# Shaping a nanobody against bacterial methionine–tRNA ligase

The target is a bacterial methionine–tRNA ligase, the enzyme that attaches methionine to its tRNA. The sequence used here may represent a single domain.

Target sequence: MARPIPGVLDVFSIHKKSCLGEVVVSEETETQEGESVESTALISFEDFTKVELRTARVLEVEPHPKADRLWLLKIDGGDEQRQIVAGVRSHYTADELLGKTIIVVWNLQPAKIRGVESRGMLLAVQDGEVVRLMGPDGKVAPGCRVG

The site is a patch of strands and loops where hydrophobic side chains lie beside basic residues and accessible backbone. The binder is a 126-residue nanobody.

Starting sequence: QVQLQESGGGLVQAGGSLRLSCAASGGTIRRLTIAWFRQAPGKAREFAAGIYPAVFYIDYEDSVKGRFTISRDNAKNTMYLQMNSLKPEDTAVYYCAASVSSSDMTSETLGEIDYWGKGTQVTVSS

The predicted pose of the binder on its target:
């Protein structure tokens, strides 16, 4: 008997945290129009299919010659090896990255970062000061379709 | 088209702090490369701080490292520059910048940057 009444929690507010920030959640809270709050824009499935995601294996890890927080990664995408630049050096040692399978945006236009070309972009999660690489839940070959 | 507007500049004594804001409208800067540049009297416009999401990298010019912090609030479509321990040498017009390119922004690539703010004056007195 004696169960807490749910309405008591609804009277004042419920605070929760997520990677999108701290949110005050209340049944009486209404979304205000006209505020400069950007909401998530939708894309079509056709737009999503323009992005080529694939698995890749990290073959070599070298420090960036001109930046102390950047790694140069030689990666195997299954049918081609290439180099990417990644800002995960404060979060992963070279040994932790070697042999790791990561998810890469394969068809991103090349970029130059501190004078070094990067031919793709790895995916990672940032949760405050914590950064974690995205990868498959189990062993897979490099060059697998992601999506 | 993205439009950028700086605010928060002004006069401050050496050792003080200021926080610059740069509000974006007409498009999102959520996933863009963003940066602050500054132009001291009689000098070229120079990189100060940048966020490069394609490589999860935040970069600072050596002279401001440890004193300035760049950040972004995606919900408000606004970037910030927190400036602490200000020195007279930090006196400059500060410009926010954004680009759809994943390459870094440098003083040598000013013409390749897609969006610029109009600038805000920061004056640091002795």
């Amino acid at each position: 008997m004696a169960r807490p009444i749910p309405g008591v929690l609804d009277v004042f507010s419920i605070h929760k945290k997520s990677c999108l920030g701290e949110v005050v959640v209340s049944e009486e809270t209404e979304t205000q129009e006209g505020e400069s709050v950007e909401s998530t824009a939708l894309i079509s499935f056709e737009d999503f299919t323009k992005v080529e995601l694939r698995t890749a294996r990290v073959l070599e890890v070298e420090p960036h010659p001109k930046a102390d927080r950047l790694w140069l990664l030689k990666i195997d995408g299954g049918d081609e090896q290439r180099q990417i630049v990644a800002g995960v050096r404060s979060h992963y040692t070279a040994d932790e990255l070697l042999g790791k399978t990561i998810i890469v945006v394969w068809n991103l236009q090349p970029a130059k970062i501190r004078g070094v070309e990067s031919r793709g972009m790895l995916l990672a999660v940032q949760d405050g000061e914590v950064v974690r690489l995205m990868g498959p839940d189990g062993k897979v070959a490099p060059g697998c379709r992601v999506g | 088209q993205v439009q950028l507007q700086e605010s928060g500049g002004g006069l401050v004594q050496a050792g003080g702090s200021l926080r610059l804001s740069c509000a974006a409208s007409g498009g999102t800067i959520r996933r863009l490369t963003i940066a602050w540049f500054r132009q001291a009297p009689g000098k070229a416009r120079e990189f100060a701080a940048g966020i490069y999401p394609a490589v999860f990298y935040i970069d600072y010019e050596d002279s401001v490292k440890g004193r300035f912090t760049i950040s972004r609030d995606n919900a408000k479509n606004t970037m910030y520059l927190q400036m602490n321990s200000l020195k007279p040498e930090d006196t400059a017009v500060y410009y926010c910048a954004a680009s759809v390119s994943s390459s870094d922004m440098t003083s040598e690539t000013l013409g390749e940057i897609d969006y610029w703010g109009k600038g805000t004056q920061v004056t640091v007195s002795s």

Residues are numbered sequentially along each chain, without an antibody numbering scheme. All structures and effects on binding here are computed, not measured. Each mutant is built on the current lead, initially the starting design, and compared with it.

## CDR2 and neighbouring CDR1

Binder A54, in CDR2, rests against target M121. What does A54E do?

Predicted affinity falls, and alanine stays. E54 still meets M121, while binder Y57 gains contacts with target A67 and R114, and binder D59 adds packing against R114. The cost of placing a charge beside a nonpolar methionine may outweigh these additions.

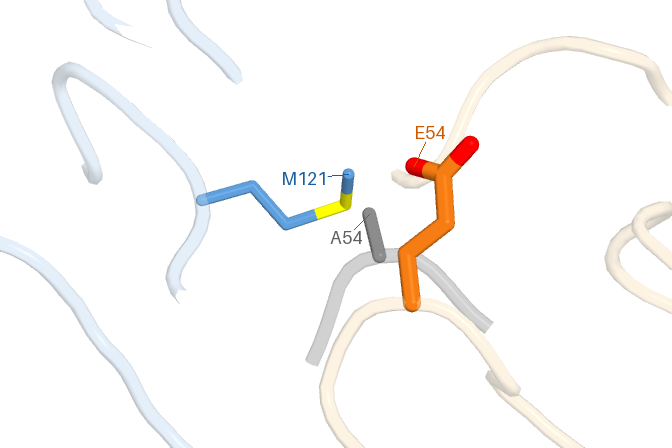
A54E beside target M121, with the old side chain in gray, the new one in orange and the target in blue. Each close-up shows one of several predicted models, with close polar atoms joined by dashes; some don't hold up in repeat predictions, and the text doesn't count them.

Binder R30, in CDR1, only grazes target E38 and T40. How does R30Y+A54F fare, changing both that residue and the alanine beside target M121?

The modelled interaction is about as strong as before, and neither substitution is kept. Y30 finds no stable partner, F54 lies against M121, and binder Y57 gains a hydrogen bond to target R114. A ring seems to fit at position 54, with no evident benefit in this pairing.

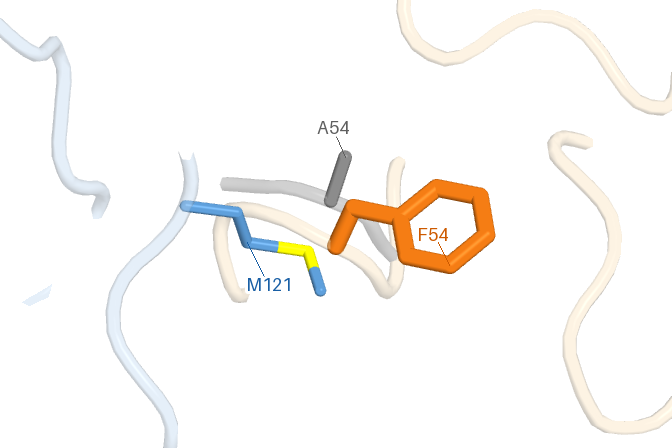
A54F next to target M121.

In CDR2, binder F56 leans on target A124, and binder D59 forms a salt bridge with target R114. What follows from F56S+D59E?

The mutant comes out far behind in the prediction and is dropped. The model cannot place it reliably, so its contacts cannot be read. Serine removes a large hydrophobic surface, and glutamate moves the charge farther from the backbone. Either could be responsible.

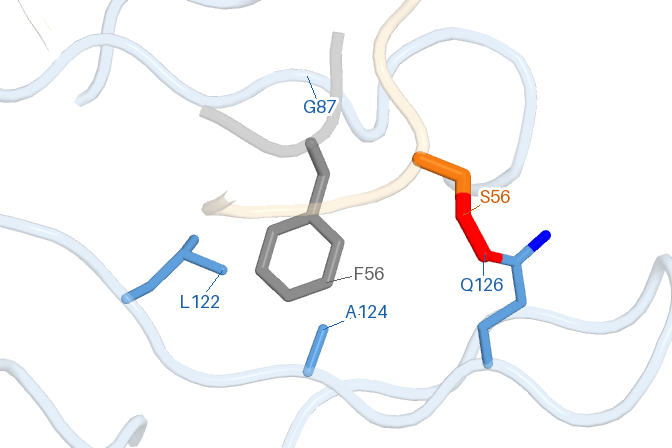
F56S with target G87, L122, A124 and Q126.

## CDR1 and the CDR3 contact at target K112

Binder T28, in CDR1, hydrogen-bonds to target E38. Binder S103, in CDR3, lies against target K112 and hydrogen-bonds to its backbone. What is the effect of T28I+S103N?

The modelled interaction gets weaker, so the current lead stands. I28 has no hydroxyl and loses E38. N103 keeps the bond to K112 but rests on target A111 instead. The nanobody also shifts, letting its R30 form a salt bridge with E38 and its D104 lean on target R114. With so much moving, the loss cannot be assigned to one substitution.

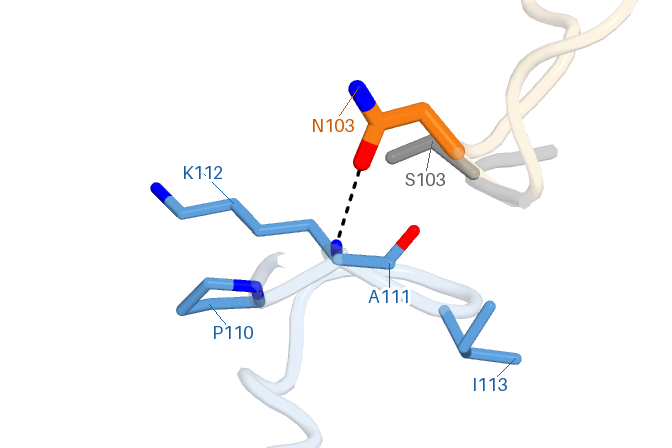
S103N among target P110, A111, K112 and I113.

What about R30Q+S103T, which replaces the arginine near target E38 and T40 and adds a methyl group to the serine against target K112?

By the model, this mutant is less likely to bind, and it is set aside. Q30 has no lasting contact. T103 keeps the hydrogen bond but trades packing against K112 for target A111, as asparagine did. New contacts from binder F56 to target V131, and from binder Y57 to target A67 and R114, do not compensate. Serine's small size may suit position 103, though neither replacement is tested alone.

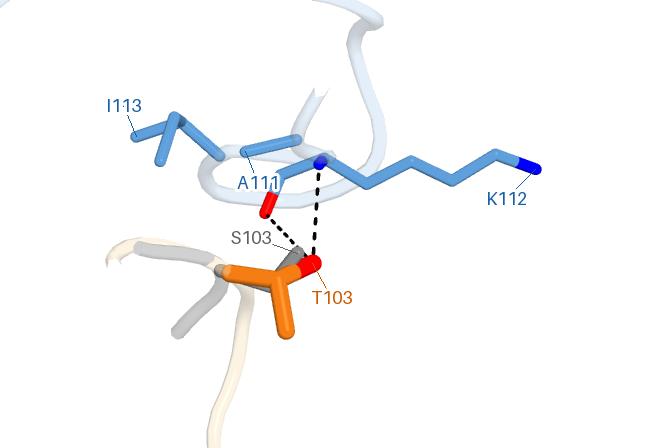
S103T alongside target A111, K112 and I113.

## CDR2 near target L70 and G87

Binder F56 contacts target A124, while its neighbour Y57 lies across target R69 and L70. What happens when F56L+Y57L replaces both rings?

Predicted affinity rises, and this mutant becomes the current lead. L56 keeps A124 and also touches target G87, while L57 retains R69 and L70. Leucine preserves hydrophobic character with less bulk, which may let the loop settle more comfortably. The gain belongs to the pair, since both changed together.

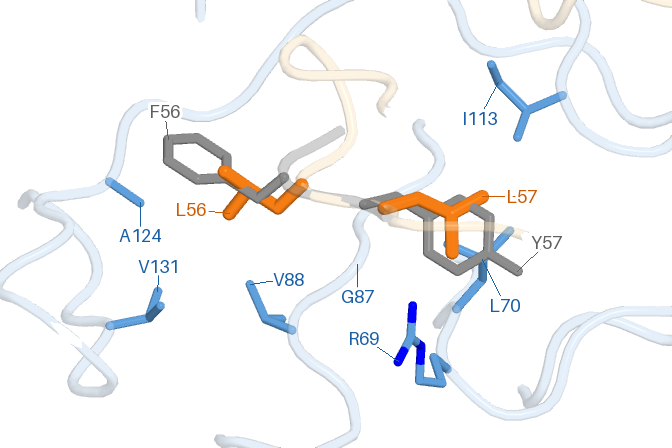
F56L+Y57L with target R69, L70, G87, V88, I113, A124 and V131.

Binder T33, in CDR1, has no consistent target contact, and binder L57 now sits on target R69 and L70. How does T33N+L57F compare?

It comes out ahead in the prediction, and both substitutions are carried forward. N33 remains uninvolved in any stable contact. F57 gives up R69, keeps L70 and reaches target A67, I113 and R114. Its broad, flat ring probably helps by spanning two separate stretches of the target chain.

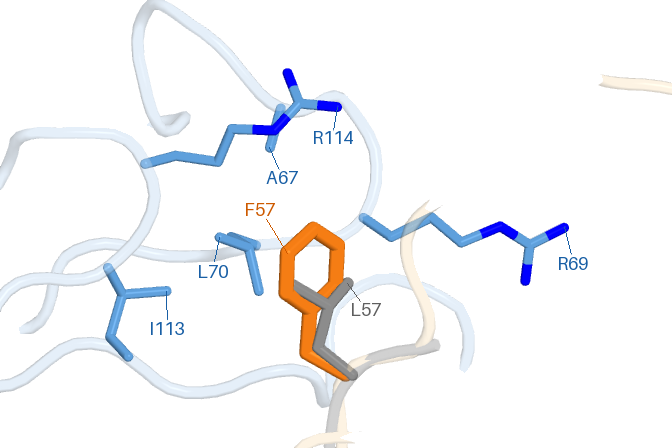
L57F amid target A67, R69, L70, I113 and R114.

With binder F57 touching target A67, L70, I113 and R114, what does F57L do if binder N33 stays in place?

Predicted affinity falls sharply, so phenylalanine is retained. Leucine returns to target R69 and L70 and loses the wider reach. This single substitution isolates position 57, and it suggests that the ring, rather than N33, accounts for the previous gain.

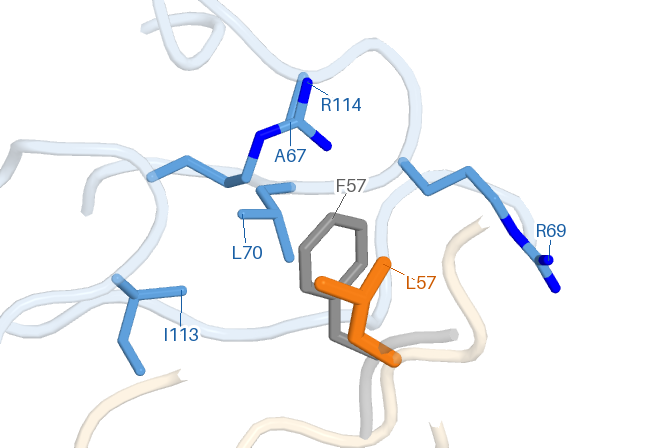
F57L amid target A67, R69, L70, I113 and R114.

## CDR2 and CDR3 around target I113 and M121

In the current lead, L56 rests on target G87. Binder D104, in CDR3, makes a backbone-to-backbone hydrogen bond with target K112, lies against target I113 and hydrogen-bonds to the backbone of target R114. What comes of L56F+D104N?

The modelled interaction gets much weaker, and the pair is discarded. F56 touches G87 and target A124, and N104 keeps the aspartate's contacts, but binder F57 loses I113. Extra bulk at 56 might displace the neighbouring ring, or the lost negative charge might matter near K112 and R114. This mutant cannot separate those explanations.

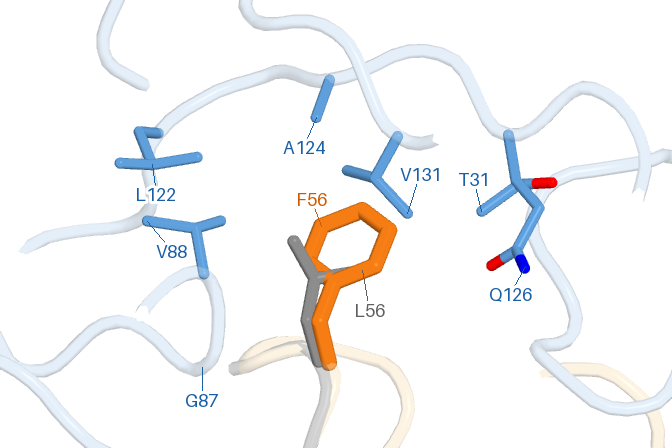
L56F with target T31, G87, V88, L122, A124, Q126 and V131.

Binder A54 still sits against target M121. How does the larger hydrophobic side chain of A54L fare?

The mutant comes out behind in the prediction, leaving alanine in place. L54 touches M121 and nothing new, so the contacts do not explain the decline. Size alone is an unlikely answer, because phenylalanine was tolerated in an earlier pairing.

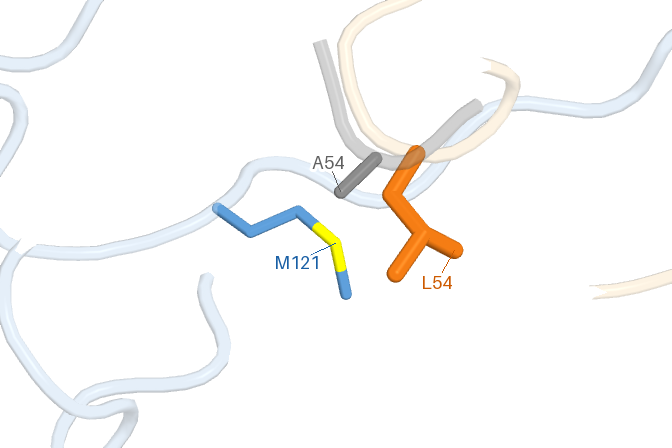
A54L next to target M121.

Binder V55, in CDR2, pairs its backbone with that of target G87 and touches target I113. Binder D104 runs along target K112, I113 and R114. What does V55H+D104Q do?

Predicted affinity falls, and the current lead is unchanged. H55 keeps valine's contacts and adds target V85, while Q104 keeps those of aspartate. Binder S103 shifts its packing from K112 to target A111. A more polar ring among hydrophobic residues could be the cost, as could the missing charge at 104.

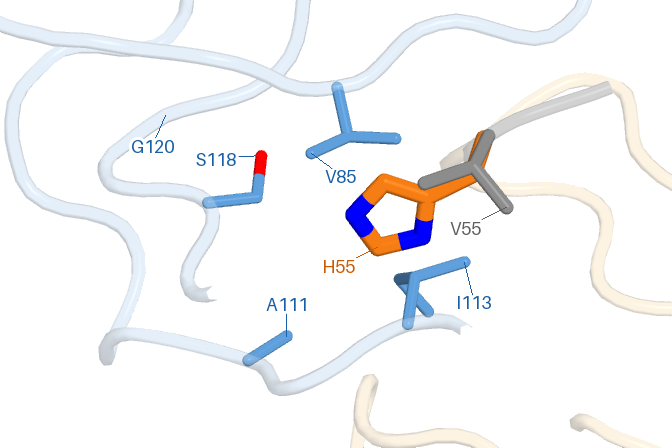
V55H among target V85, A111, I113, S118 and G120.

## CDR3 and its surroundings

Binder I58, in CDR2, makes no lasting target contact, and binder S102, in CDR3, only brushes target Q109, P110, A111 and I113. What is the result of I58T+S102G?

By the model, the mutant is far less likely to bind, and it is not kept. T58 skims target R69, and G102 forms a backbone-to-backbone hydrogen bond with target K112. Binder Y52, D59 and D104 gain packing against target I113, R114 and K112, respectively. However, binder A54 loses target M121, and binder S103 loses both its packing and its hydrogen bond with K112. Glycine may loosen CDR3, or threonine may weaken the internal support for CDR2.

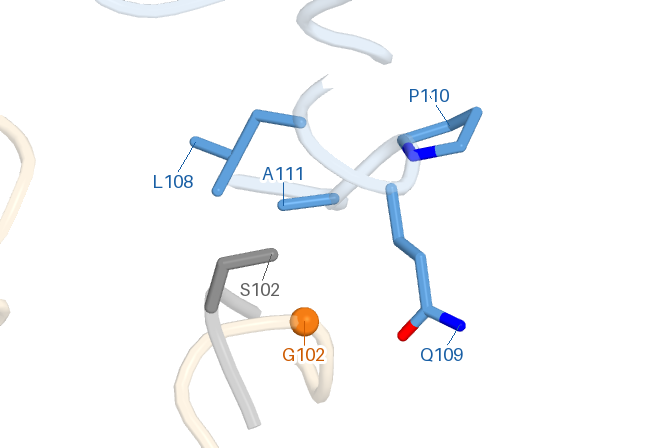
S102G beside target L108, Q109, P110 and A111.

Binder L110 lies in CDR3 without a regular partner on the target. How does L110I affect the prediction?

Predicted affinity holds roughly level, and leucine stays. I110 likewise makes no stable contact, so exchanging these similar side chains probably leaves the interface undisturbed.

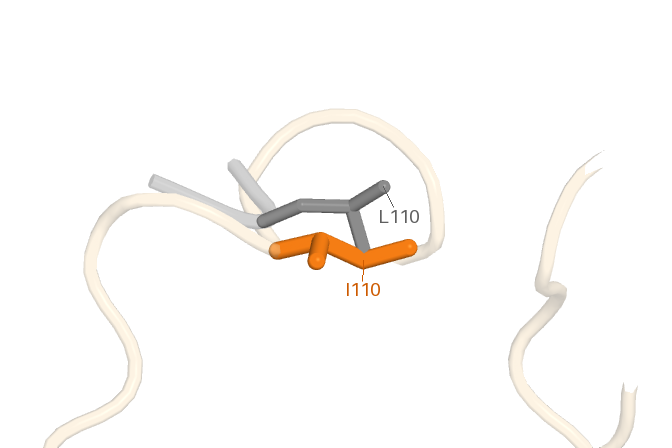
L110I, with no target residue near enough to draw.

Binder S102 still makes only glancing contact with target Q109, P110, A111 and I113. What happens with S102W?

The modelled interaction gets stronger, making this mutant the current lead. W102 settles against target L108, P110, A111, S118, G120 and M121, and hydrogen-bonds to the backbone of Q109. Binder S103 also gains A111 while keeping target K112. Tryptophan is the only substitution, so it earns the credit. Its large ring system probably fills a mostly nonpolar hollow that serine leaves open.

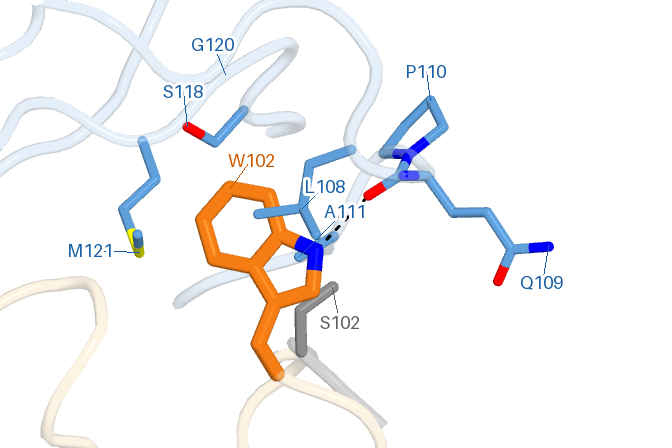
S102W with target L108, Q109, P110, A111, S118, G120 and M121.

Binder A54 touches target M121, while binder D104 touches target I113 and bonds to the backbones of target K112 and R114. How does A54M+D104L compare?

It comes out far behind in the prediction and is dropped. M54 still meets M121. L104 retains the backbone pairing with K112 and lies against I113 and R114, but the hydrogen bond to R114 disappears. Binder F57 also loses I113. Removing a charged hydrogen-bond acceptor from this basic stretch is a plausible cause, although M54 may contribute.

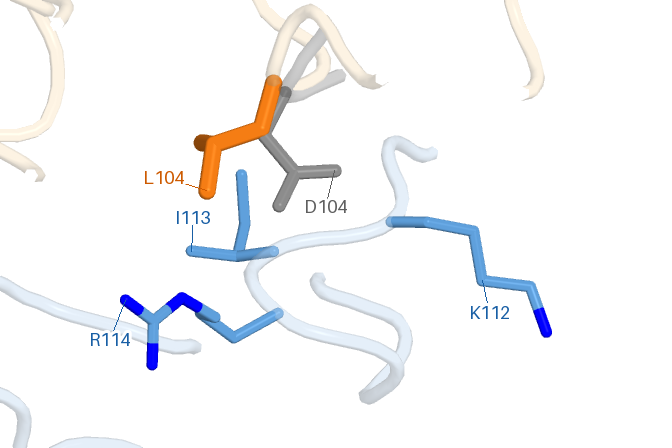
D104L alongside target K112, I113 and R114.

Binder S103 now rests on target A111 and K112 and bonds to the K112 backbone, with binder D104 continuing along target K112, I113 and R114. What does S103I+D104L do?

Predicted affinity drops steeply, and neither substitution is adopted. The model finds no dependable arrangement for the complex. Neither new side chain can form hydrogen bonds, which may deprive CDR3 of its alignment along the target backbone.

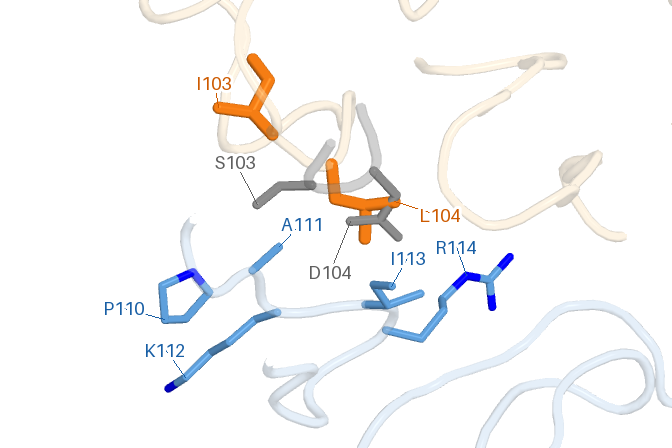
S103I+D104L with target P110, A111, K112, I113 and R114.

## The whole interface

The best design carries T33N+F56L+Y57F+S102W. Its predicted affinity is far above that of the starting nanobody, and its interface is modelled with confidence.

Final sequence: QVQLQESGGGLVQAGGSLRLSCAASGGTIRRLNIAWFRQAPGKAREFAAGIYPAVLFIDYEDSVKGRFTISRDNAKNTMYLQMNSLKPEDTAVYYCAASVSWSDMTSETLGEIDYWGKGTQVTVSS

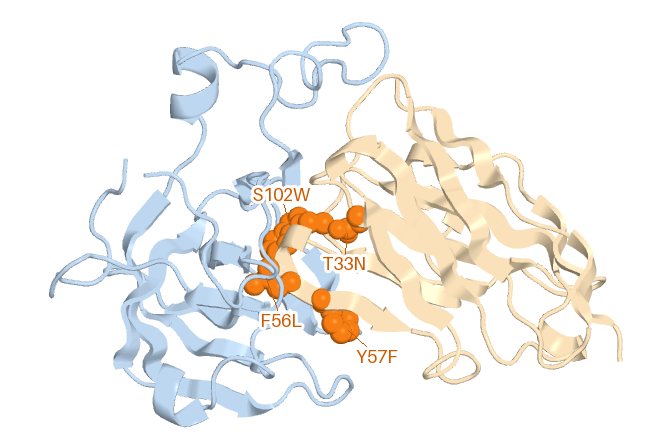
The final complex, with the target in pale blue, the binder in pale orange and the side chains that differ from the start as orange spheres.

The predictions favor aromatic side chains at binder positions 57 and 102. Phenylalanine at 57 spans target A67, L70, I113 and R114, while tryptophan at 102 covers the patch around target L108, P110 and M121. These are the best-supported preferences, because a single substitution isolates each.

Elsewhere in CDR2, they favor modest nonpolar residues: A54 against target M121, V55 against target I113 with its backbone bonded to target G87, and L56 against target G87 and Q126. Binder D59 supplies the salt bridge to target R114. In CDR3, they favor a small polar S103 and an acidic D104 along the backbone of target K112 to R114. Most of this evidence comes from paired substitutions and is less certain.

By the model, a binder should avoid glutamate or leucine at 54 and leucine in place of F57. The paired mutants also caution against serine at 56, glycine at 102, larger residues at 103 and uncharged residues at 104. Extra contacts alone are a poor guide, since several mutants gain them while predicted affinity falls.